# Nanobody variants against ribonuclease P protein component 4 from Methanolacinia

Target sequence: MAPRRNKNTERKIAEERIERLFEAAHTVYEKDPSLSGRYVILAIKIAMKYRVKIPDRYRHSYCRKCFSFFSPGNNTRTRINSGKVTLTCTNCGYIRRYPIKERR

Starting nanobody, numbered sequentially along the chain: QVQLVESGGGLVQAGGSLRLSCAASGSVSSDDIMGWYRQAPGKQRELVAAIFPGSITYYADSVKGRFTISRDNAKNTVYLQMNSLKPGDTAVYYCNLNSFGINDDYDYWGQGTQVTVSS

Here is the predicted structure of the unmutated complex.
């Protein structure tokens, strides 16, 4: 057993898999949007299984209702009013609002 | 603040069924992911089932086809129907509510409910 298999090692592997899955979701979106969404769902399942966080940069990269990967200009509509972002998923109609300055 | 209260655990014979309930109270969002984890003595807590917004579900391989997770958003309650129970399902089952990347990360756990499956 050359590699040490403990919680920290499993969590680091899970983090790498999550990163690769979001990269893959971005890459395949134009060819296969359904597969792209499935990669997003798999990334979240891995995060739940190993109790690791989704990196902040992906927090707004998918629809929280239908889990479509967001490709700007293709399946999202974004409006900014009074320091708040309104993000609409054009695939399912879900609307999400969040403050521009609140990240954590 | 969120509180999670599990119920429905107990002693059952192998092959039997139980239905777990977890009622969430407080500042709960329908965008939160809810799920069930379990922990047997001397083992790590493991994810059993989860339900996402939009009724997307996850099941551990060991429970697929036997367990069904469902959610009533109006009651902020998640259920785990456990059929064809095996002695290996014996554990404390914990309800979990997690934000997973909305505005603030938060992670709430119930106190757990014991499920014991006798052979």
């Amino acid at each position: 057993m050359a590699p040490r298999r403990n919680k920290n090692t499993e969590r680091k592997i899970a983090e790498e898999r999550i990163e690769r899955l979001f990269e893959a979701a971005h890459t395949v979106y134009e060819k296969d949007p359904s597969l792209s969404g499935r990669y997003v769902i798999l990334a979240i399942k891995i995060a739940m299984k190993y109790r690791v966080k989704i990196p902040d940069r992906y927090r707004h990269s998918y629809c929280r209702k239908c889990f479509s990967f967001f490709s700007p200009g293709n399946n999202t509509r974004t409006r900014i009013n009074s320091g708040k972002v309104t993000l609409t998923c054009t695939n399912c109609g879900y609307i999400r609002r969040y403050p521009i300055k609140e990240r954590r | 603040q969120v509180q999670l209260v599990e119920s429905g655990g107990g002693l059952v014979q192998a092959g039997g069924s139980l239905r777990l309930s977890c009622a969430a109270s407080g500042s709960v969002s329908s965008d939160d992911i809810m799920g069930w984890y379990r922990q047997a003595p001397g083992k790590q807590r493991e994810l059993v089932a989860a339900i996402f917004p939009g009724s997307i579900t996850y099941y551990a391989d060991s429970v697929k086809g036997r367990f069904t997770i469902s959610r009533d958003n109006a009651k902020n309650t998640v259920y785990l129907q456990m059929n064809s129970l095996k002695p290996g399902d014996t554990a404390v089952y914990y309800c979990n509510l997690n934000s997973f990347g909305i505005n603030d990360d938060y992670d709430y756990w119930g106190q757990g409910t014991q499920v014991t499956v006798s052979s």

All structures and binding changes described here were computed, not observed.

## CDR2 and CDR3

The first variant was F52W/D105Y. In the starting binder, F52 lay against target I44, M48 and F67, and D105 against target K53. The predicted verdict was detrimental. The binder docked differently: W52 met target R20, A24 and Y39, while Y105 hydrogen-bonded to target R17 and touched L42, I46 and K49. The larger rings may not have fitted the original site.

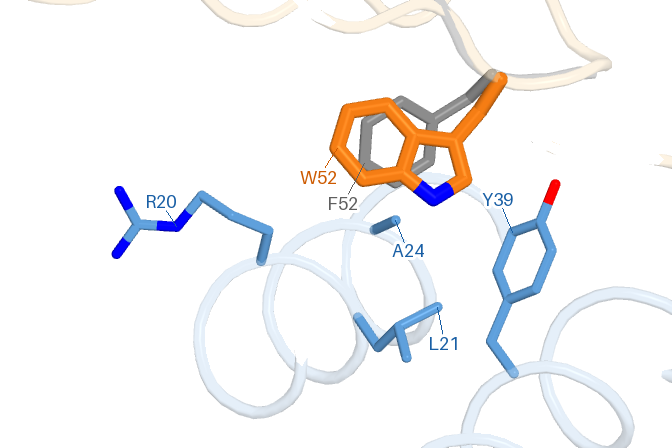
F52W near target R20, L21, A24 and Y39, with the old binder laid onto the new pose (old side chain gray, new orange, target residues blue). The close-ups each come from a single predicted structure, whose polar contacts are dashed; the discussion ignores those that don't recur across predictions.

The binder was next altered by I56L/N98H. Its I56 had rested on target I41 and F67, and its N98 had grazed target R51. The modelled grip loosened. No reliable pose emerged, so contacts could not explain why.

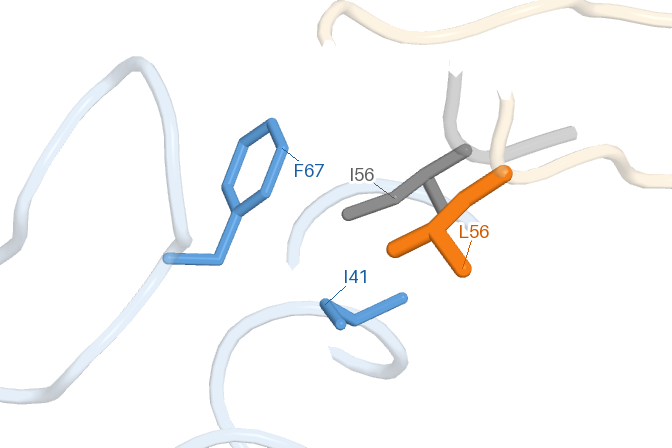
I56L with target I41 and F67.

F52Y/N103G changed the binder ring lying on target I44, M48 and F67, and an asparagine that brushed target R59. Binding was predicted to be compromised, and the pose was uncertain. A hydroxyl may be costly on that nonpolar patch, or glycine may have made CDR3 too flexible.

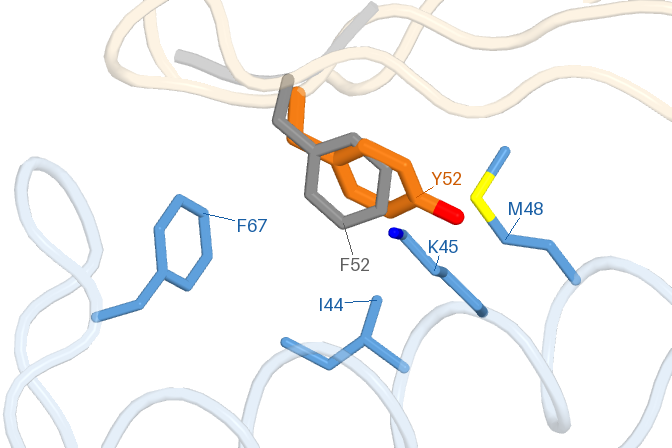
F52Y laid onto the parent's pose, with target I44, K45, M48 and F67.

## CDR1 and the central contacts

In D31N/G54R, binder D31 had hydrogen-bonded to target Y94, and G54 had scarcely reached target K65. The computed effect was favorable, and this variant became the parent. N31 lay against target K65 and Y94, and R54 reached target C66. Added contact along this loop may have helped, though neither change was tested alone.

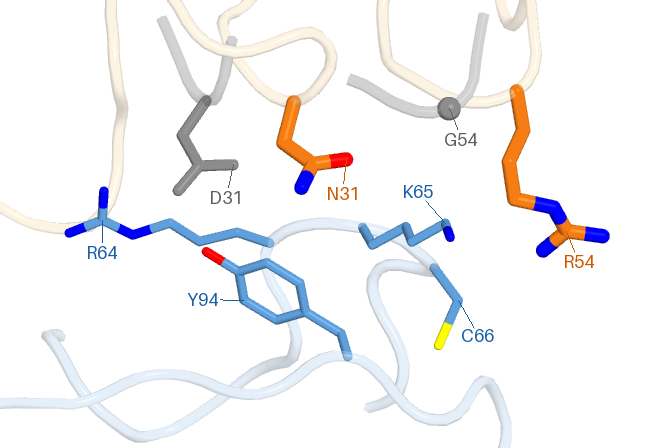
D31N/G54R with target R64, K65, C66 and Y94.

I33M/F100Y replaced binder I33, which touched target M48, and F100, which covered target I44, A47 and M48. The change was predicted to be harmful. M33 moved to target I44 and F67, while Y100 kept M48 and hydrogen-bonded to target R51. That bond perhaps did not repay the rearranged hydrophobic packing.

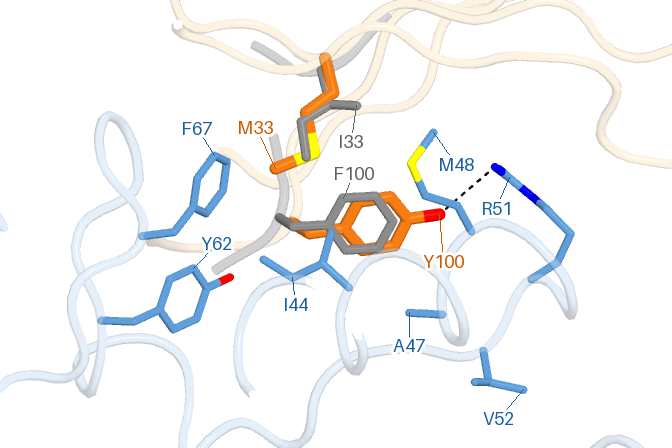
I33M/F100Y with target I44, A47, M48, R51 and F67.

Y58T/N96E altered binder Y58, which leaned on target K45, and N96, which skimmed target R51. The predicted hold weakened. T58 still met K45 and E96 only grazed target M48, but binder Y37 lost its hydrogen bond to R51, a possible source of the cost.

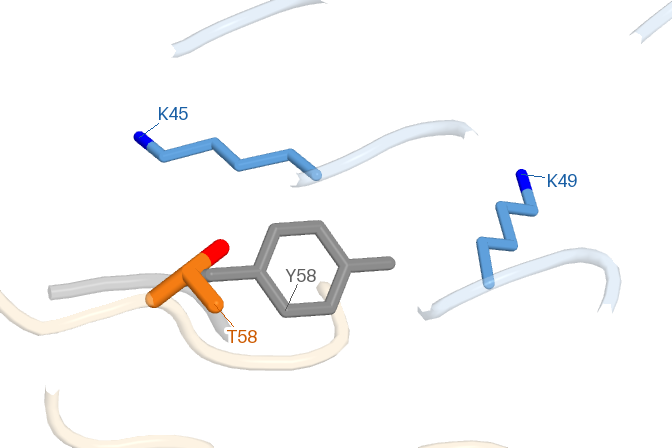
Y58T with target K45 and K49.

Before P53A/D104N, binder P53 sat on target K65 and F67, and D104 on target K53. Modelled binding suffered. A53 kept only F67, and N104 had no stable partner. The pose shifted: binder I56 and Y58 gained contacts, but Y37 and L47 lost theirs with target M48. Losing proline's rigidity or a negative charge near a lysine could have been responsible.

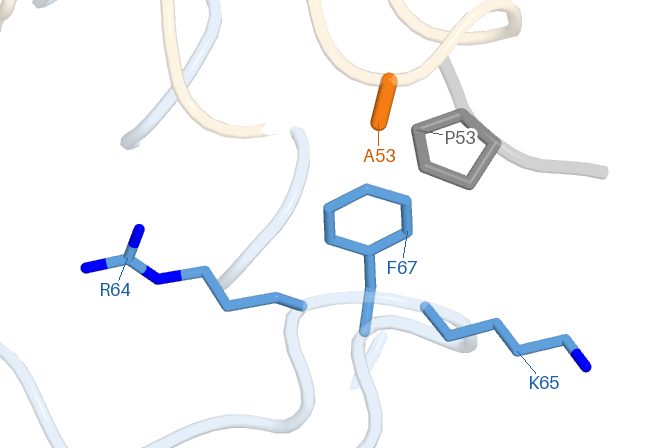
P53A with target R64, K65 and F67.

F52R/R54I exchanged binder F52, then on target I44, K45, M48 and F67, and R54, on target C66. The computed effect was strongly unfavorable, with no dependable pose. Arginine plausibly suited a hydrophobic patch bordered by lysines poorly, although I54 may have contributed.

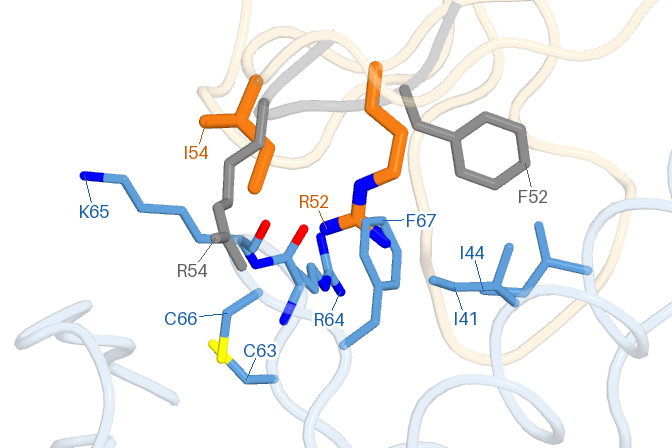
F52R/R54I laid onto the parent's pose, with target I41, I44, C66 and F67.

## CDR3 and its CDR2 neighbors

In I102F/D107E, binder I102 had touched target R64, and D107 had formed a salt bridge with target R51. The predicted verdict was beneficial, and both changes were carried forward. F102 reached target H60, R96 and Y98, and E107 kept the bridge, though binder P53 lost target K65. A flat ring may suit these aromatic and arginine side chains, but the longer acid could also have helped.

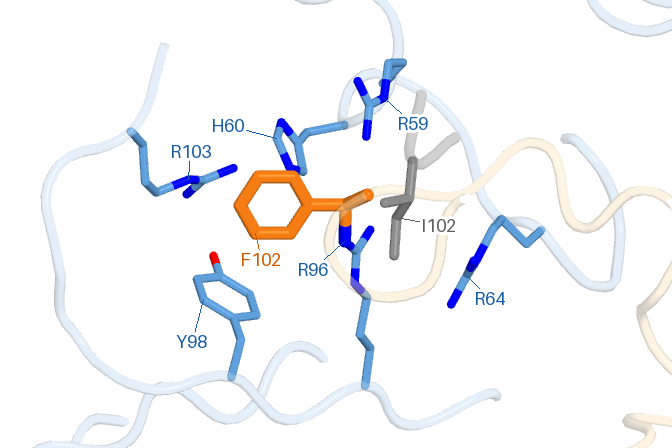
I102F with target H60, R64, R96 and Y98.

F52M/P53M replaced binder F52, on target I44, K45, M48 and F67, and P53, on F67. The modelled grip loosened greatly. M52 held only I44 and F67, and M53 merely brushed target R64, K65 and F67. As the pose shifted, binder I56 gained contacts, but Y37, L47 and A50 lost theirs with target M48. CDR2 may have lost its shape.

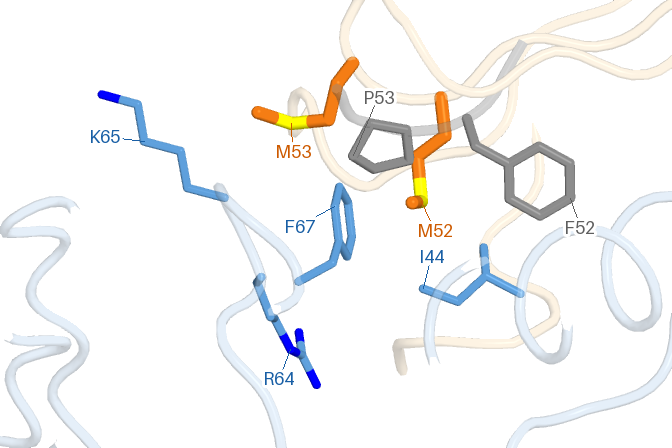
F52M/P53M with target I44, R64, K65 and F67, the old binder laid onto the new pose.

S99G/F102Y changed binder S99, which grazed target R64, and F102, on target H60, R96 and Y98. Predicted binding was essentially untouched, and the parent was kept. Both new residues retained those partners, suggesting that either ring could serve. Binder F100 lost its backbone hydrogen bond to target Y62, and D105 its contact with target R59, without evident net cost.

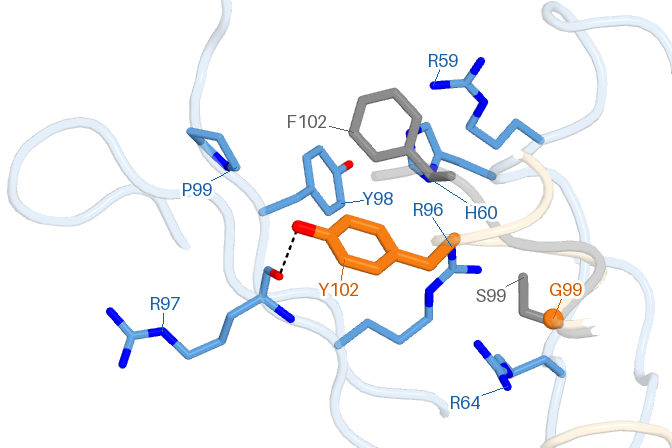
S99G/F102Y with target H60, R64, R96 and Y98.

In P53M/F100L, binder P53 had rested on target F67, while F100 had touched target I44, M48 and I54 and bonded through its backbone to Y62. The computed effect was very unfavorable. M53 only skimmed target R64, and L100 slid to target A47, M48, R51 and V52. Despite gains at binder N31 and I56, the shifted pose again cost Y37, L47 and A50 their contacts with M48, pointing to the shared proline replacement.

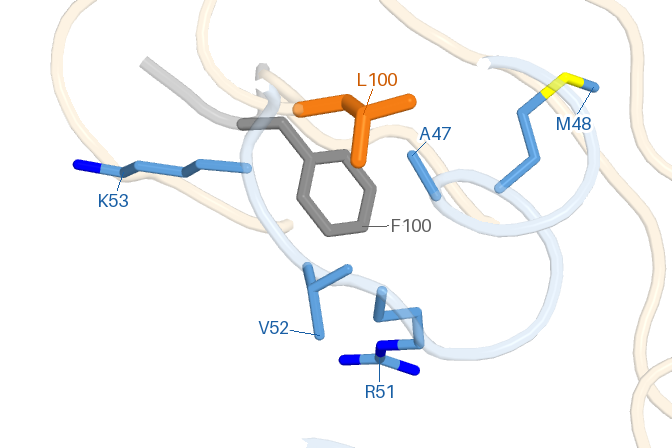
F100L with target A47, M48, R51 and V52, the old binder laid onto the new pose.

## CDR2 along the target's helix and loop

F52M/Y58D replaced binder F52, on target I44, K45, M48 and F67, and Y58, on K45. The change was predicted to be beneficial, giving a new parent. M52 kept all those partners, and D58 stayed on K45. Binder P53 regained target K65 and F100 regained target A47, while I33 left M48. Flexible methionine apparently fitted when the proline remained. Aspartate may have complemented the nearby lysines, although no salt bridge appeared.

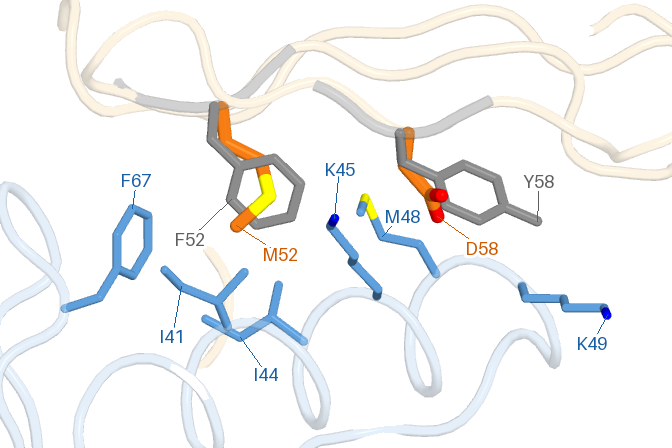
F52M/Y58D with target I44, K45, M48, K49 and F67.

N31D/P53M altered binder N31, against target R64 and K65, and P53, against K65 and F67. The predicted hold weakened sharply. M53 touched R64 and F67. D31 formed a salt bridge with R64, but binder D32 lost its own, so the bridge was only traded. The shifted pose also separated binder Y37 from the backbone of target M48, and Q44 from target K7.

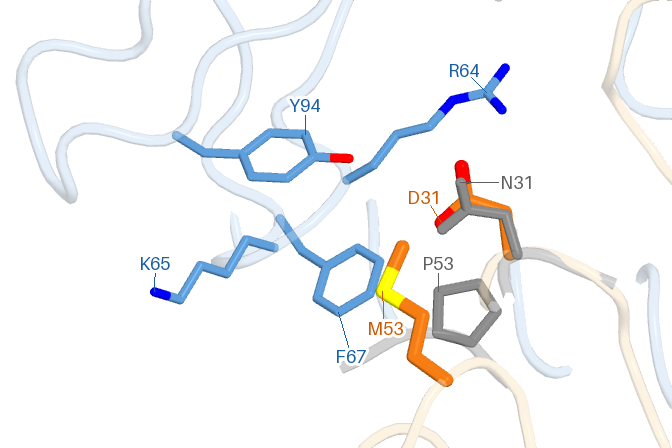
N31D/P53M with target R64, K65, F67 and Y94, the old binder laid onto the new pose.

Before P53M/I56V, binder P53 lay on target K65 and F67, and I56 on target I41 and F67. Modelled binding was severely compromised. M53 touched target K65, C66 and F67, but the shorter V56 scarcely reached target I41 and K45. The pose moved, and binder M52 lost target M48, D32 lost R64 and L47 lost K49. Local contact at position 53 seemingly could not offset that displacement.

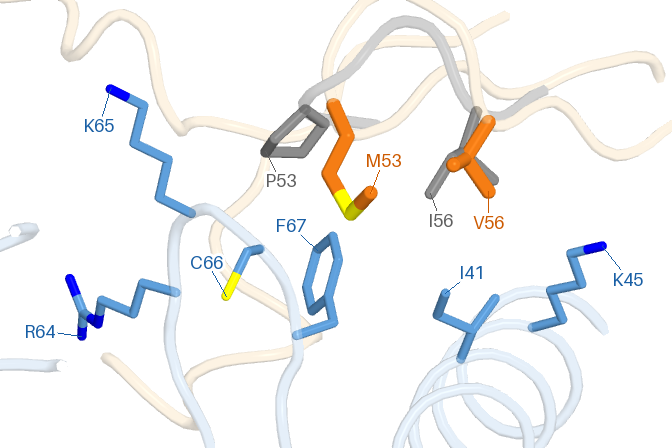
P53M/I56V with target I41, K45, K65, C66 and F67.

P53M/F100L was then made on the current parent. Binder P53 had touched target K65 and F67, and F100 target I44, A47 and M48, with a backbone bond to Y62. The computed effect was strongly unfavorable, and no trustworthy pose was found. Loss of the proline was again a likely cause, though the smaller leucine may have added to it.

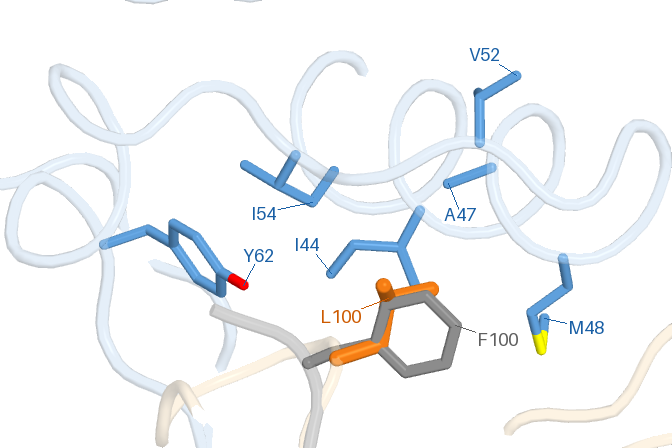
F100L laid onto the parent's pose, with target I44, A47, M48 and Y62.

## The whole interface

The best design carried D31N/F52M/G54R/Y58D/I102F/D107E. It had a confidently modelled interface and was predicted to bind far better than the start.

Final sequence: QVQLVESGGGLVQAGGSLRLSCAASGSVSSNDIMGWYRQAPGKQRELVAAIMPRSITDYADSVKGRFTISRDNAKNTVYLQMNSLKPGDTAVYYCNLNSFGFNDDYEYWGQGTQVTVSS

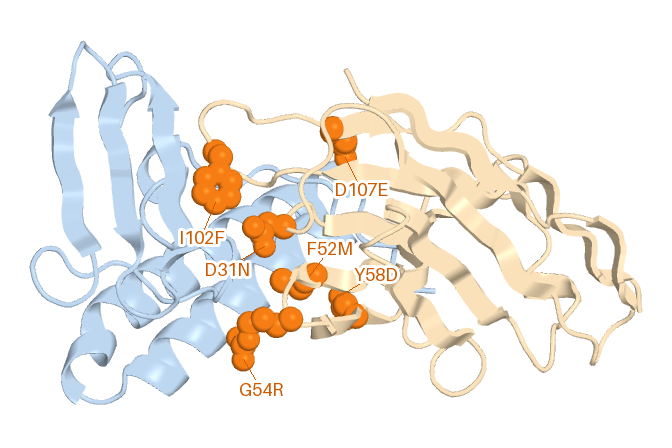
The final complex, with the target pale blue, the binder pale orange and the changed side chains as orange spheres.

The predictions favored nonpolar cover over target I41, I44, A47, M48 and F67, supplied by binder L47, A50, M52, P53, I56 and F100. Position 52 accepted phenylalanine or methionine, and framework Y37 hydrogen-bonded to target R51 and the backbone of M48.

Around that core, the favored design met the target's basic residues with acids: binder E107 with R51, D32 with R64, D105 with R59 and D58 beside K45. An aromatic ring suited binder position 102, near target R96, while binder N31 and R54 lined the target loop from R64 to C66.

The predictions argued most consistently against replacing binder P53, whose rigidity probably helped seat the binder on target M48. They also disfavored variants with tryptophan, tyrosine or arginine at binder 52, leucine or valine at 56, and tyrosine or leucine at 100. Since all changes came in pairs, these preferences for single positions remain inferences.